Fitting a nanobody to a molybdenum-binding protein

How do you cover a surface that is both greasy and charged? This site, on the molybdenum-binding protein of Desulfomonile tiedjei, is mostly helical, with leucines and a tryptophan set among arginines, lysines and glutamates. A binder must bury the nonpolar groups while leaving the charges with partners or water. Every structure and every effect on binding described here is a computational prediction, not a measurement.

The target, possibly one domain of the protein: MVLRVRSKIWIENDKGQLVIGTGRLRILQTILETGSINKAAQKLKQPFRAVWGKIKATEERCGFKIVERTSEGSKLTREGLELLWTYTRLRNRCEKFTDTQFSDLFGTSATTQDPKDTAEH

The starting nanobody: QVQLQESGGGSVQPGGSLTLSCAASGYTKRILAMGWFRQAPGKENEGVAAIVAPDGYTTYADSVKGRFTISRDNAKDTVYLRMNSLKPEDTAIYYCASLWFSPGNNLPTEYWGQGTQVTVSS

A model of the two together, with the target as the first chain:
Amino acid sequence: MVLRVRSKIWIENDKGQLVIGTGRLRILQTILETGSINKAAQKLKQPFRAVWGKIKATEERCGFKIVERTSEGSKLTREGLELLWTYTRLRNRCEKFTDTQFSDLFGTSATTQDPKDTAEH
Amino acid sequence: QVQLQESGGGSVQPGGSLTLSCAASGYTKRILAMGWFRQAPGKENEGVAAIVAPDGYTTYADSVKGRFTISRDNAKDTVYLRMNSLKPEDTAIYYCASLWFSPGNNLPTEYWGQGTQVTVSS
């Protein structure tokens, strides 16, 4: 009955390898929130090795460190925080544009089928 | 949701100082980070400085290191950008931004202020 649009956006390097999408965004966000890769893995209900492996893969694919150790756990590097924030900006802008286009393309069709609007003419 | 309001912009001569402030209101307990971005005429928006809410650690663009300091007053949900040794190339609209985590959505979103003008000229 009611339609909604959804979209997925991910960034690849010049070799077509995944650098960041929503899954890795959640990992970085949760590290920022918890200060620990281990706590992030627990909160995401993923094995620590899987989370750590995704972090290392992103670092290899983008060519810079995104997480560093602290005396109390882990934190995002400057580059990691910028990647998280910039990807969030990209995703939000694209989602807003997609929602606008969906409303224009599908909302106008629904409006023109209203019998009251037709009866005015 | 969060609202951000910048203040403290203005005009100064080269070598001068300004302090910008950004007051956050609304559901501010979910703010993960706050920061400053700037947009100079004819240039792209660039990150200037950020502070992470849990740890209080800070990051800076290379072009402002040693001259700018970001700080946070947790009691007032306010961040500050103290700008010293200002140069003409620091002239821009400065925007406060926050990285925020929705309770019902496990993905971050962002909020932006309206911007405040900083002009550095003789």
């Amino acid at each position: 009955m009611v339609l909604r649009v959804r979209s997925k956006i991910w960034i690849e390097n010049d070799k077509g390898q995944l650098v960041i999408g929503t899954g890795r965004l959640r990992i970085l966000q949760t590290i920022l929130e918890t200060g620990s890769i281990n706590k992030a893995a627990q909160k995401l209900k993923q094995p620590f090795r899987a989370v750590w492996g995704k972090i290392k893969a992103t670092e290899e694919r983008c060519g810079f460190k995104i997480v560093e150790r602290t005396s109390e756990g882990s934190k995002l590097t400057r580059e990691g925080l910028e990647l998280l924030w910039t990807y969030t900006r990209l995703r939000n802008r694209c989602e807003k544009f997609t929602d606008t286009q969906f409303s224009d393309l599908f909302g106008t069709s629904a409006t023109t089928q209203d019998p009251k609007d037709t009866a005015e003419h | 949701q969060v609202q951000l309001q910048e203040s403290g912009g203005g005009s100064v001569q080269p070598g001068g100082s300004l302090t910008l402030s950004c007051a956050a209101s609304g559901y501010t307990k979910r703010i993960l980070a706050m920061g400053w971005f700037r947009q100079a005429p004819g240039k792209e928006n660039e990150g200037v400085a950020a502070i992470v809410a849990p740890d209080g650690y800070t990051t800076y663009a290379d072009s402002v290191k040693g001259r700018f300091t970001i700080s946070r007053d947790n009691a007032k949900d306010t961040v500050y950008l103290r700008m010293n040794s200002l140069k003409p190339e620091d002239t821009a609209i400065y925007y406060c931004a926050s990285l925020w985590f929705s309770p019902g959505n496990n993905l971050p979103t962002e909020y932006w202020g309206q911007g405040t003008q900083v002009t550095v000229s003789s």

Numbering is sequential along each chain, not by an antibody scheme. Each mutant is built on and compared with the template, the best design so far.

1. Problem: Binder Tyr57, in CDR2, lies against target Lys75 and hydrogen-bonds to the backbone of Leu76. What does Y57R do? Solution: It is predicted to improve binding and becomes the template. Arginine keeps the backbone bond and forms a salt bridge with target Glu68, while binder Asp55 pairs with Lys75. Better charge pairing may explain the gain, though neither bridge persists in later templates.

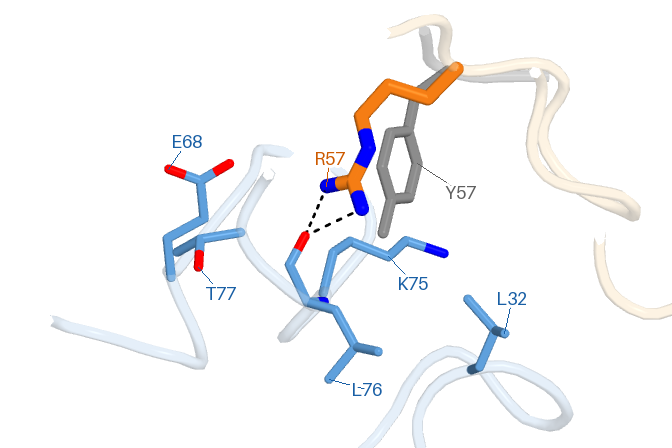
Y57R near target Glu68, Lys75 and Leu76, with the old side chain gray, the new one orange and target residues blue. The close-ups each come from a single predicted structure, whose polar contacts are dashed; the text goes by what most predictions agree on, which may be fewer bonds.

2. Problem: Binder Pro54, also in CDR2, only grazes target Leu32 and Glu33. How does P54R fare? Solution: The mutant ranks better, and Arg54 is carried forward. It rests against target Thr34, so a longer side chain probably reaches surface that proline cannot.

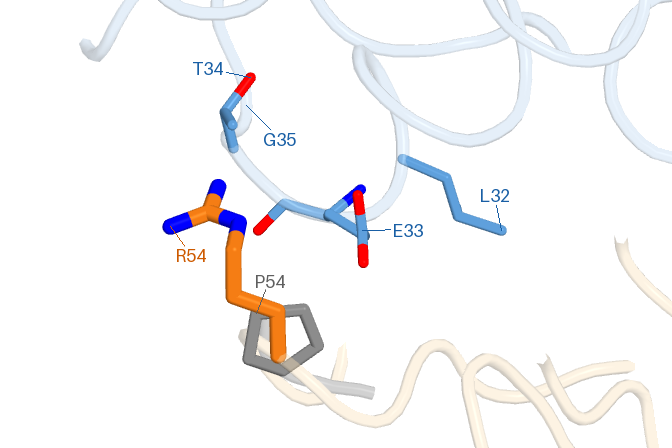
P54R beside target Leu32, Glu33 and Thr34.

3. Problem: In CDR3, Trp100 has no steady contact, Leu107 lies on target Thr22, Leu25 and Arg26, and Glu110 bonds to target Trp85, Arg89 and Asn92. What follows from W100Y, L107I and E110L together? Solution: Predicted binding is far weaker, and the template stays. No reliable pose emerges. Losing the glutamate's salt bridge to Arg89 is a plausible cause, but the substitutions cannot be separated.

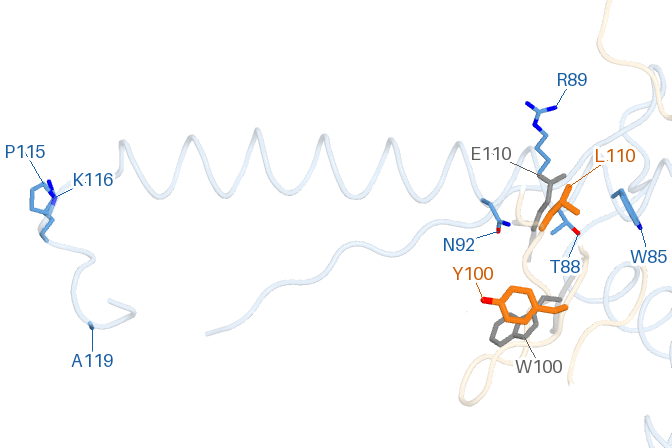
E110L and W100Y, with target Trp85, Arg89 and Asn92.

4. Problem: Binder Gly35, in CDR1, makes only slight contact with target Trp85. What happens with G35E? Solution: It ranks far worse and is dropped. Glutamate packs on Trp85 and hydrogen-bonds to it, but binder Tyr60, Leu107 and Trp112 lose contacts with target Arg78, Thr22 and Arg89, respectively. The added bulk likely crowds the interface, and burying a charge may add to the cost.

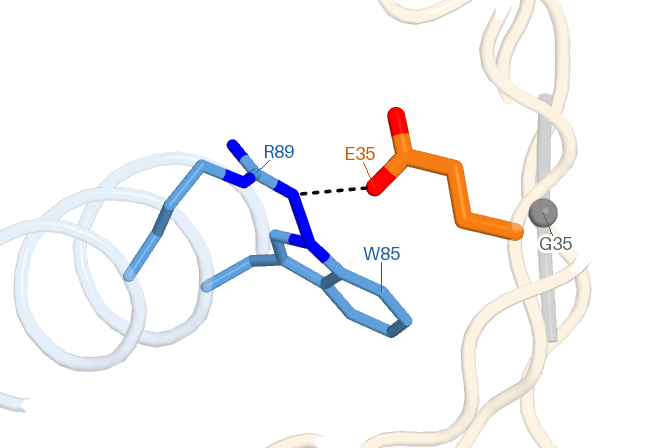
G35E with target Trp85 and Arg89.

5. Problem: Binder Ala33, in CDR1, sits against target Trp85. In CDR3, Ser98 brushes the same ring and Asn105 makes a backbone hydrogen bond with target Arg26. What is the effect of A33H, S98L and N105G? Solution: Together they are predicted to impair binding greatly, and none is kept. Histidine touches target Leu81 and bonds to Trp85, Leu98 adds little, and Gly105 loses its contact. The pose shifts, taking binder Thr59 and Tyr60 off target Arg78. Crowding at Trp85 is a possible cause.

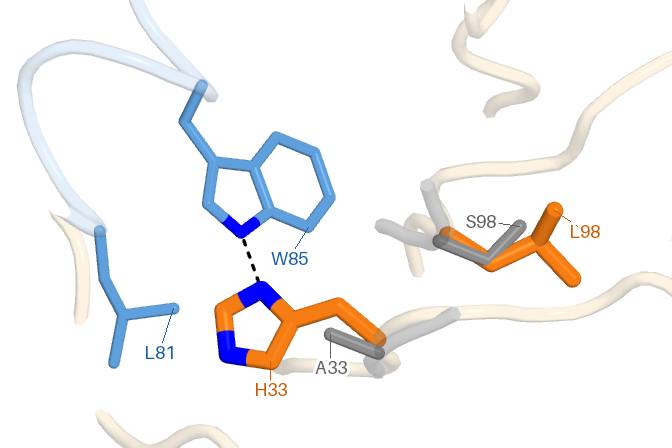
A33H and S98L near target Leu81 and Trp85.

6. Problem: In the current template, binder Arg57 leans on target Lys75. Does R57K change anything? Solution: Predicted binding is about the same, so arginine stays. Lysine finds a salt bridge with target Glu72, while binder Glu110 loses its hydrogen bond to Trp85. Either long, positive side chain seems to suit this spot near the target's glutamates.

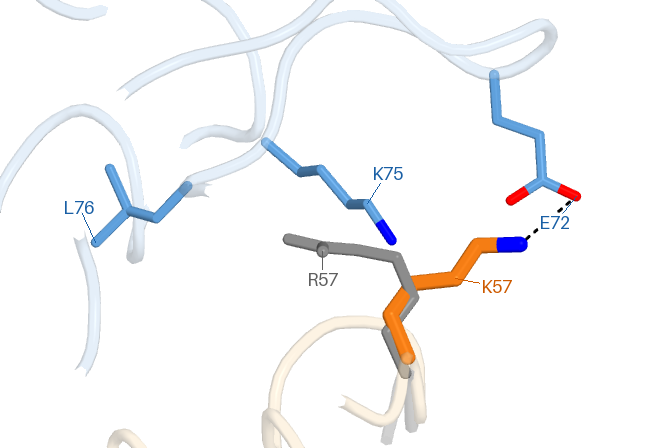
R57K with target Glu72, Lys75 and Leu76.

7. Problem: Binder Arg54 rests on target Thr34. What happens when R54Q removes its charge? Solution: The mutant ranks level with the template, which is retained. Glutamine lies against target Glu33 and Thr34. This suggests that reach, or simply being rid of proline, matters more here than charge.

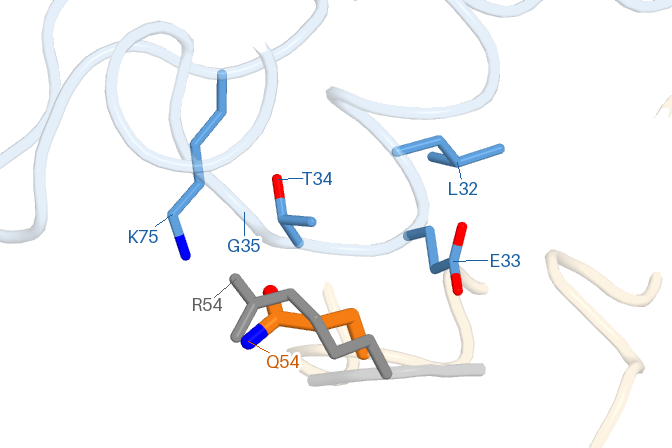
R54Q beside target Glu33 and Thr34.

8. Problem: Binder Ala33 presses its methyl group against target Trp85. What does A33H do alone? Solution: It ranks far worse and is discarded. The complex has no dependable pose, so there are no new contacts to read. This substitution is enough to do the damage seen in mutant 5, probably because a ring cannot fit comfortably where the methyl group sits.

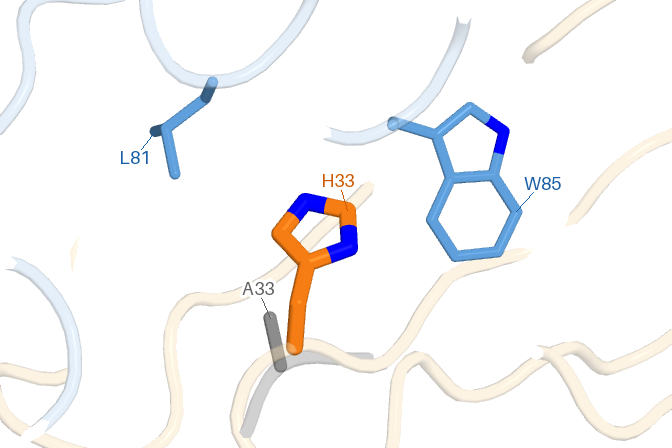
A33H with target Leu81 and Trp85.

9. Problem: Binder Gly35 just reaches target Trp85. How does G35D, with an acid shorter than glutamate, fare? Solution: Predicted binding is much weaker, and glycine stays. Aspartate packs on Trp85, and binder Leu107 and Pro108 gain contacts with target Arg91. These gains do not explain the result. Pressing a carboxylate against an aromatic ring, away from water, may be the cost.

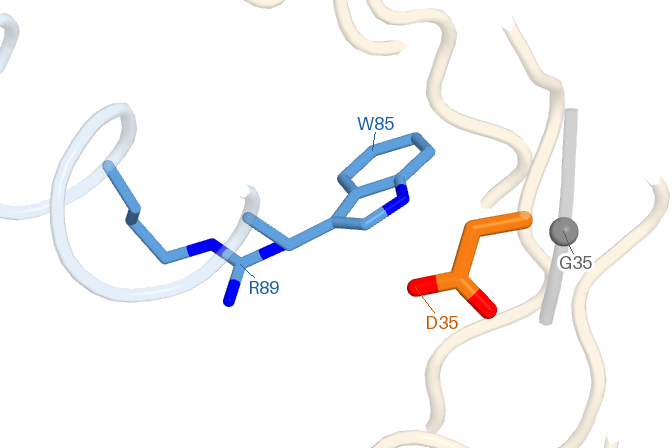
G35D with target Trp85 and Arg89.

10. Problem: In CDR3, Gly104 has no steady contact, Thr109 hydrogen-bonds to target Asn92, and Glu110 engages Trp85, Arg89 and Asn92. What do G104R, T109D and E110D bring? Solution: The combination is predicted to improve binding, and all three enter the template. Arg104 finds no lasting partner, and Asp109 only skims target Thr88 and Asn92. Asp110 lies against Thr88 and Arg89 and hydrogen-bonds to Asn92, without the former salt bridge. Extra negative charge near the target's arginines might help, but the contacts give no clear explanation, and no single substitution can take the credit.

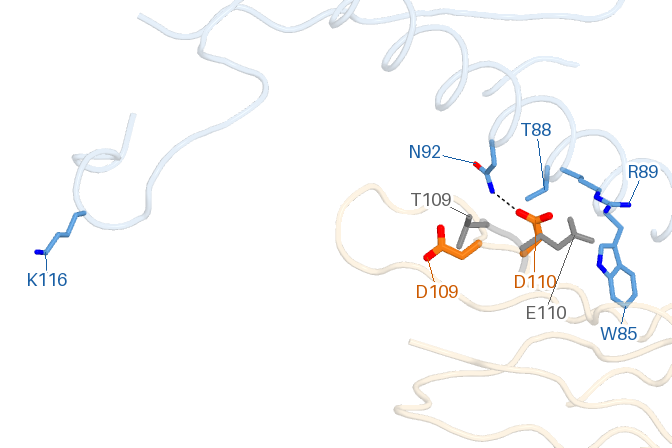
E110D and T109D near target Thr88, Arg89 and Asn92.

11. Problem: Binder Asp55 now has no steady partner, while Asn105 and Asn106 make backbone hydrogen bonds with target Arg26 and Gln29, respectively. What comes of D55N, N105T and N106G? Solution: Predicted binding hardly moves, and the template stands. Asn55 stays free, Thr105 only brushes Arg26, and binder Arg57 loses its bond to target Leu76. Gly106 keeps the bond to Gln29, as a backbone interaction need not depend on the side chain.

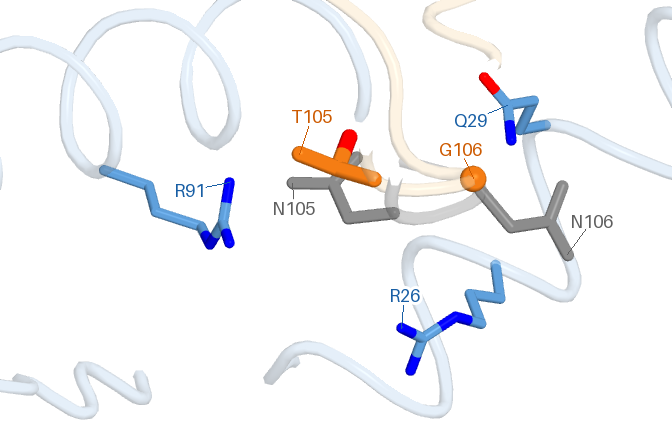
N106G and N105T with target Arg26, Gln29 and Arg91.

12. Problem: Binder Lys29, in CDR1, and Ser102, in CDR3, make no regular contact, while Asn105 bonds to target Arg26. Where do K29G, S102N and N105T rank? Solution: About even with the template, so they are left behind. Gly29 and Asn102 stay clear of the target, Thr105 again grazes Arg26, and binder Leu107 slips off target Leu25. These positions appear peripheral.

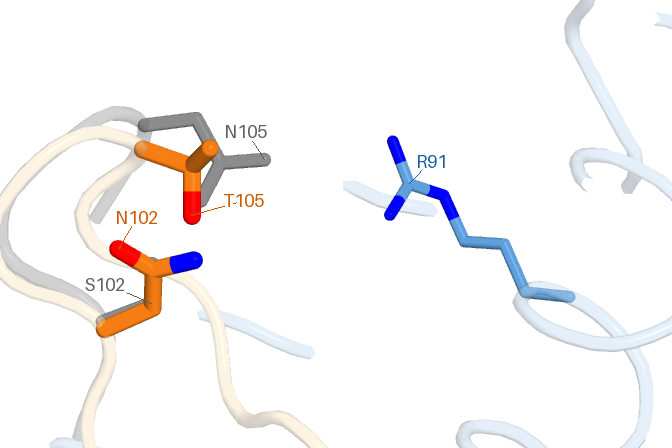
N105T and S102N, with target Arg91.

13. Problem: Binder Phe101, in CDR3, lies across target Gln29 and Glu33. What does F101Y make of these polar neighbours? Solution: Predicted binding is essentially unchanged, and phenylalanine stays. Tyrosine covers the same residues with no new hydrogen bond, so the ring probably does the work.

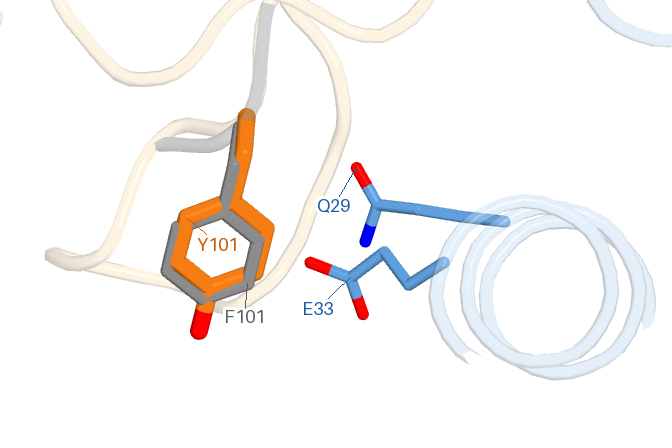
F101Y against target Gln29 and Glu33.

14. Problem: Binder Gly35 still lightly touches target Trp85. What if G35F offers an uncharged ring? Solution: The mutant ranks worse and is set aside. Phenylalanine packs on target Leu81 and Trp85, but binder Ala33 loses Trp85 and binder Arg30 loses its salt bridge to target Glu33. Since both acids also do poorly, lack of room is the likely common cause.

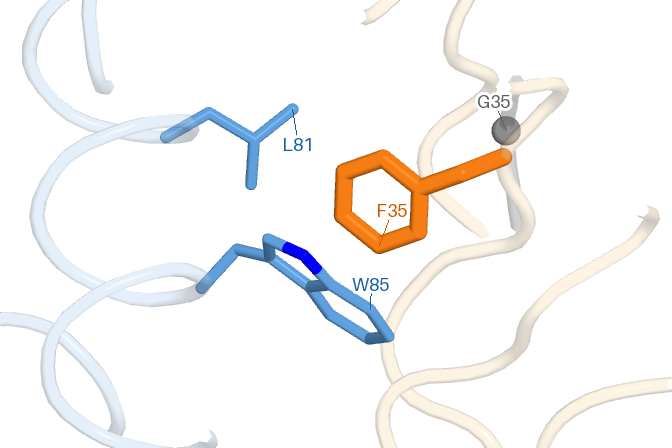
G35F with target Leu81 and Trp85.

15. Problem: Binder Leu32, in CDR1, covers target Gln29, Leu32 and Glu33. Phe101 shares Gln29 and Glu33, and Asp110 meets Thr88, Arg89 and Asn92. What results from L32K, F101N and D110A? Solution: They are predicted to impair binding severely and are not kept. Lys32 touches only Glu33, Asn101 hydrogen-bonds to Gln29 and Glu33, and Ala110 retains only Thr88. Binder Arg30 and Tyr60 also lose their bonds to the target. The new hydrogen bonds seemingly cannot repay the lost packing, though the blame cannot be divided.

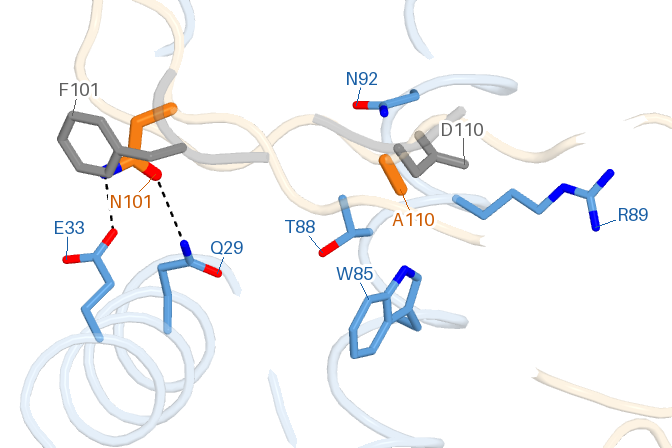
D110A and F101N with target Gln29, Glu33, Thr88, Arg89 and Asn92.

The best design is mutant 10, which carries P54R, Y57R, G104R, T109D and E110D. It ranks far better than the start, and its interface is predicted with confidence.

Its sequence: QVQLQESGGGSVQPGGSLTLSCAASGYTKRILAMGWFRQAPGKENEGVAAIVARDGRTTYADSVKGRFTISRDNAKDTVYLRMNSLKPEDTAIYYCASLWFSPRNNLPDDYWGQGTQVTVSS

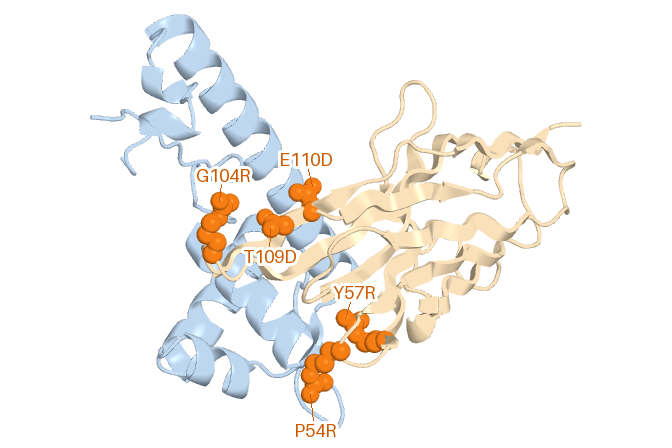
The final complex, with the target pale blue, the binder pale orange and side chains that differ from the start as orange spheres.

What, then, does this target want? The predictions favor a close, nonpolar enclosure for target Trp85, made by binder Ala33, Phe37, Ala50, Ala97, Leu99 and Trp112, with Ala33 and Gly35 kept small. Over target Leu25 to Glu33, they favor the packing of binder Leu32, Leu107, Pro108 and an aromatic ring at 101. In CDR2, they favor a long polar side chain at 54, arginine or glutamine, and arginine or lysine at 57. An acid at binder position 110, facing target Arg89 and Asn92, also appears preferred, though it was only ever changed alongside other residues.

Binder positions 29, 55, 102, 105 and 106 look tolerant. The predictions argue against adding bulk or buried charge beside Trp85 and, less certainly, against trading nonpolar packing for polar contacts.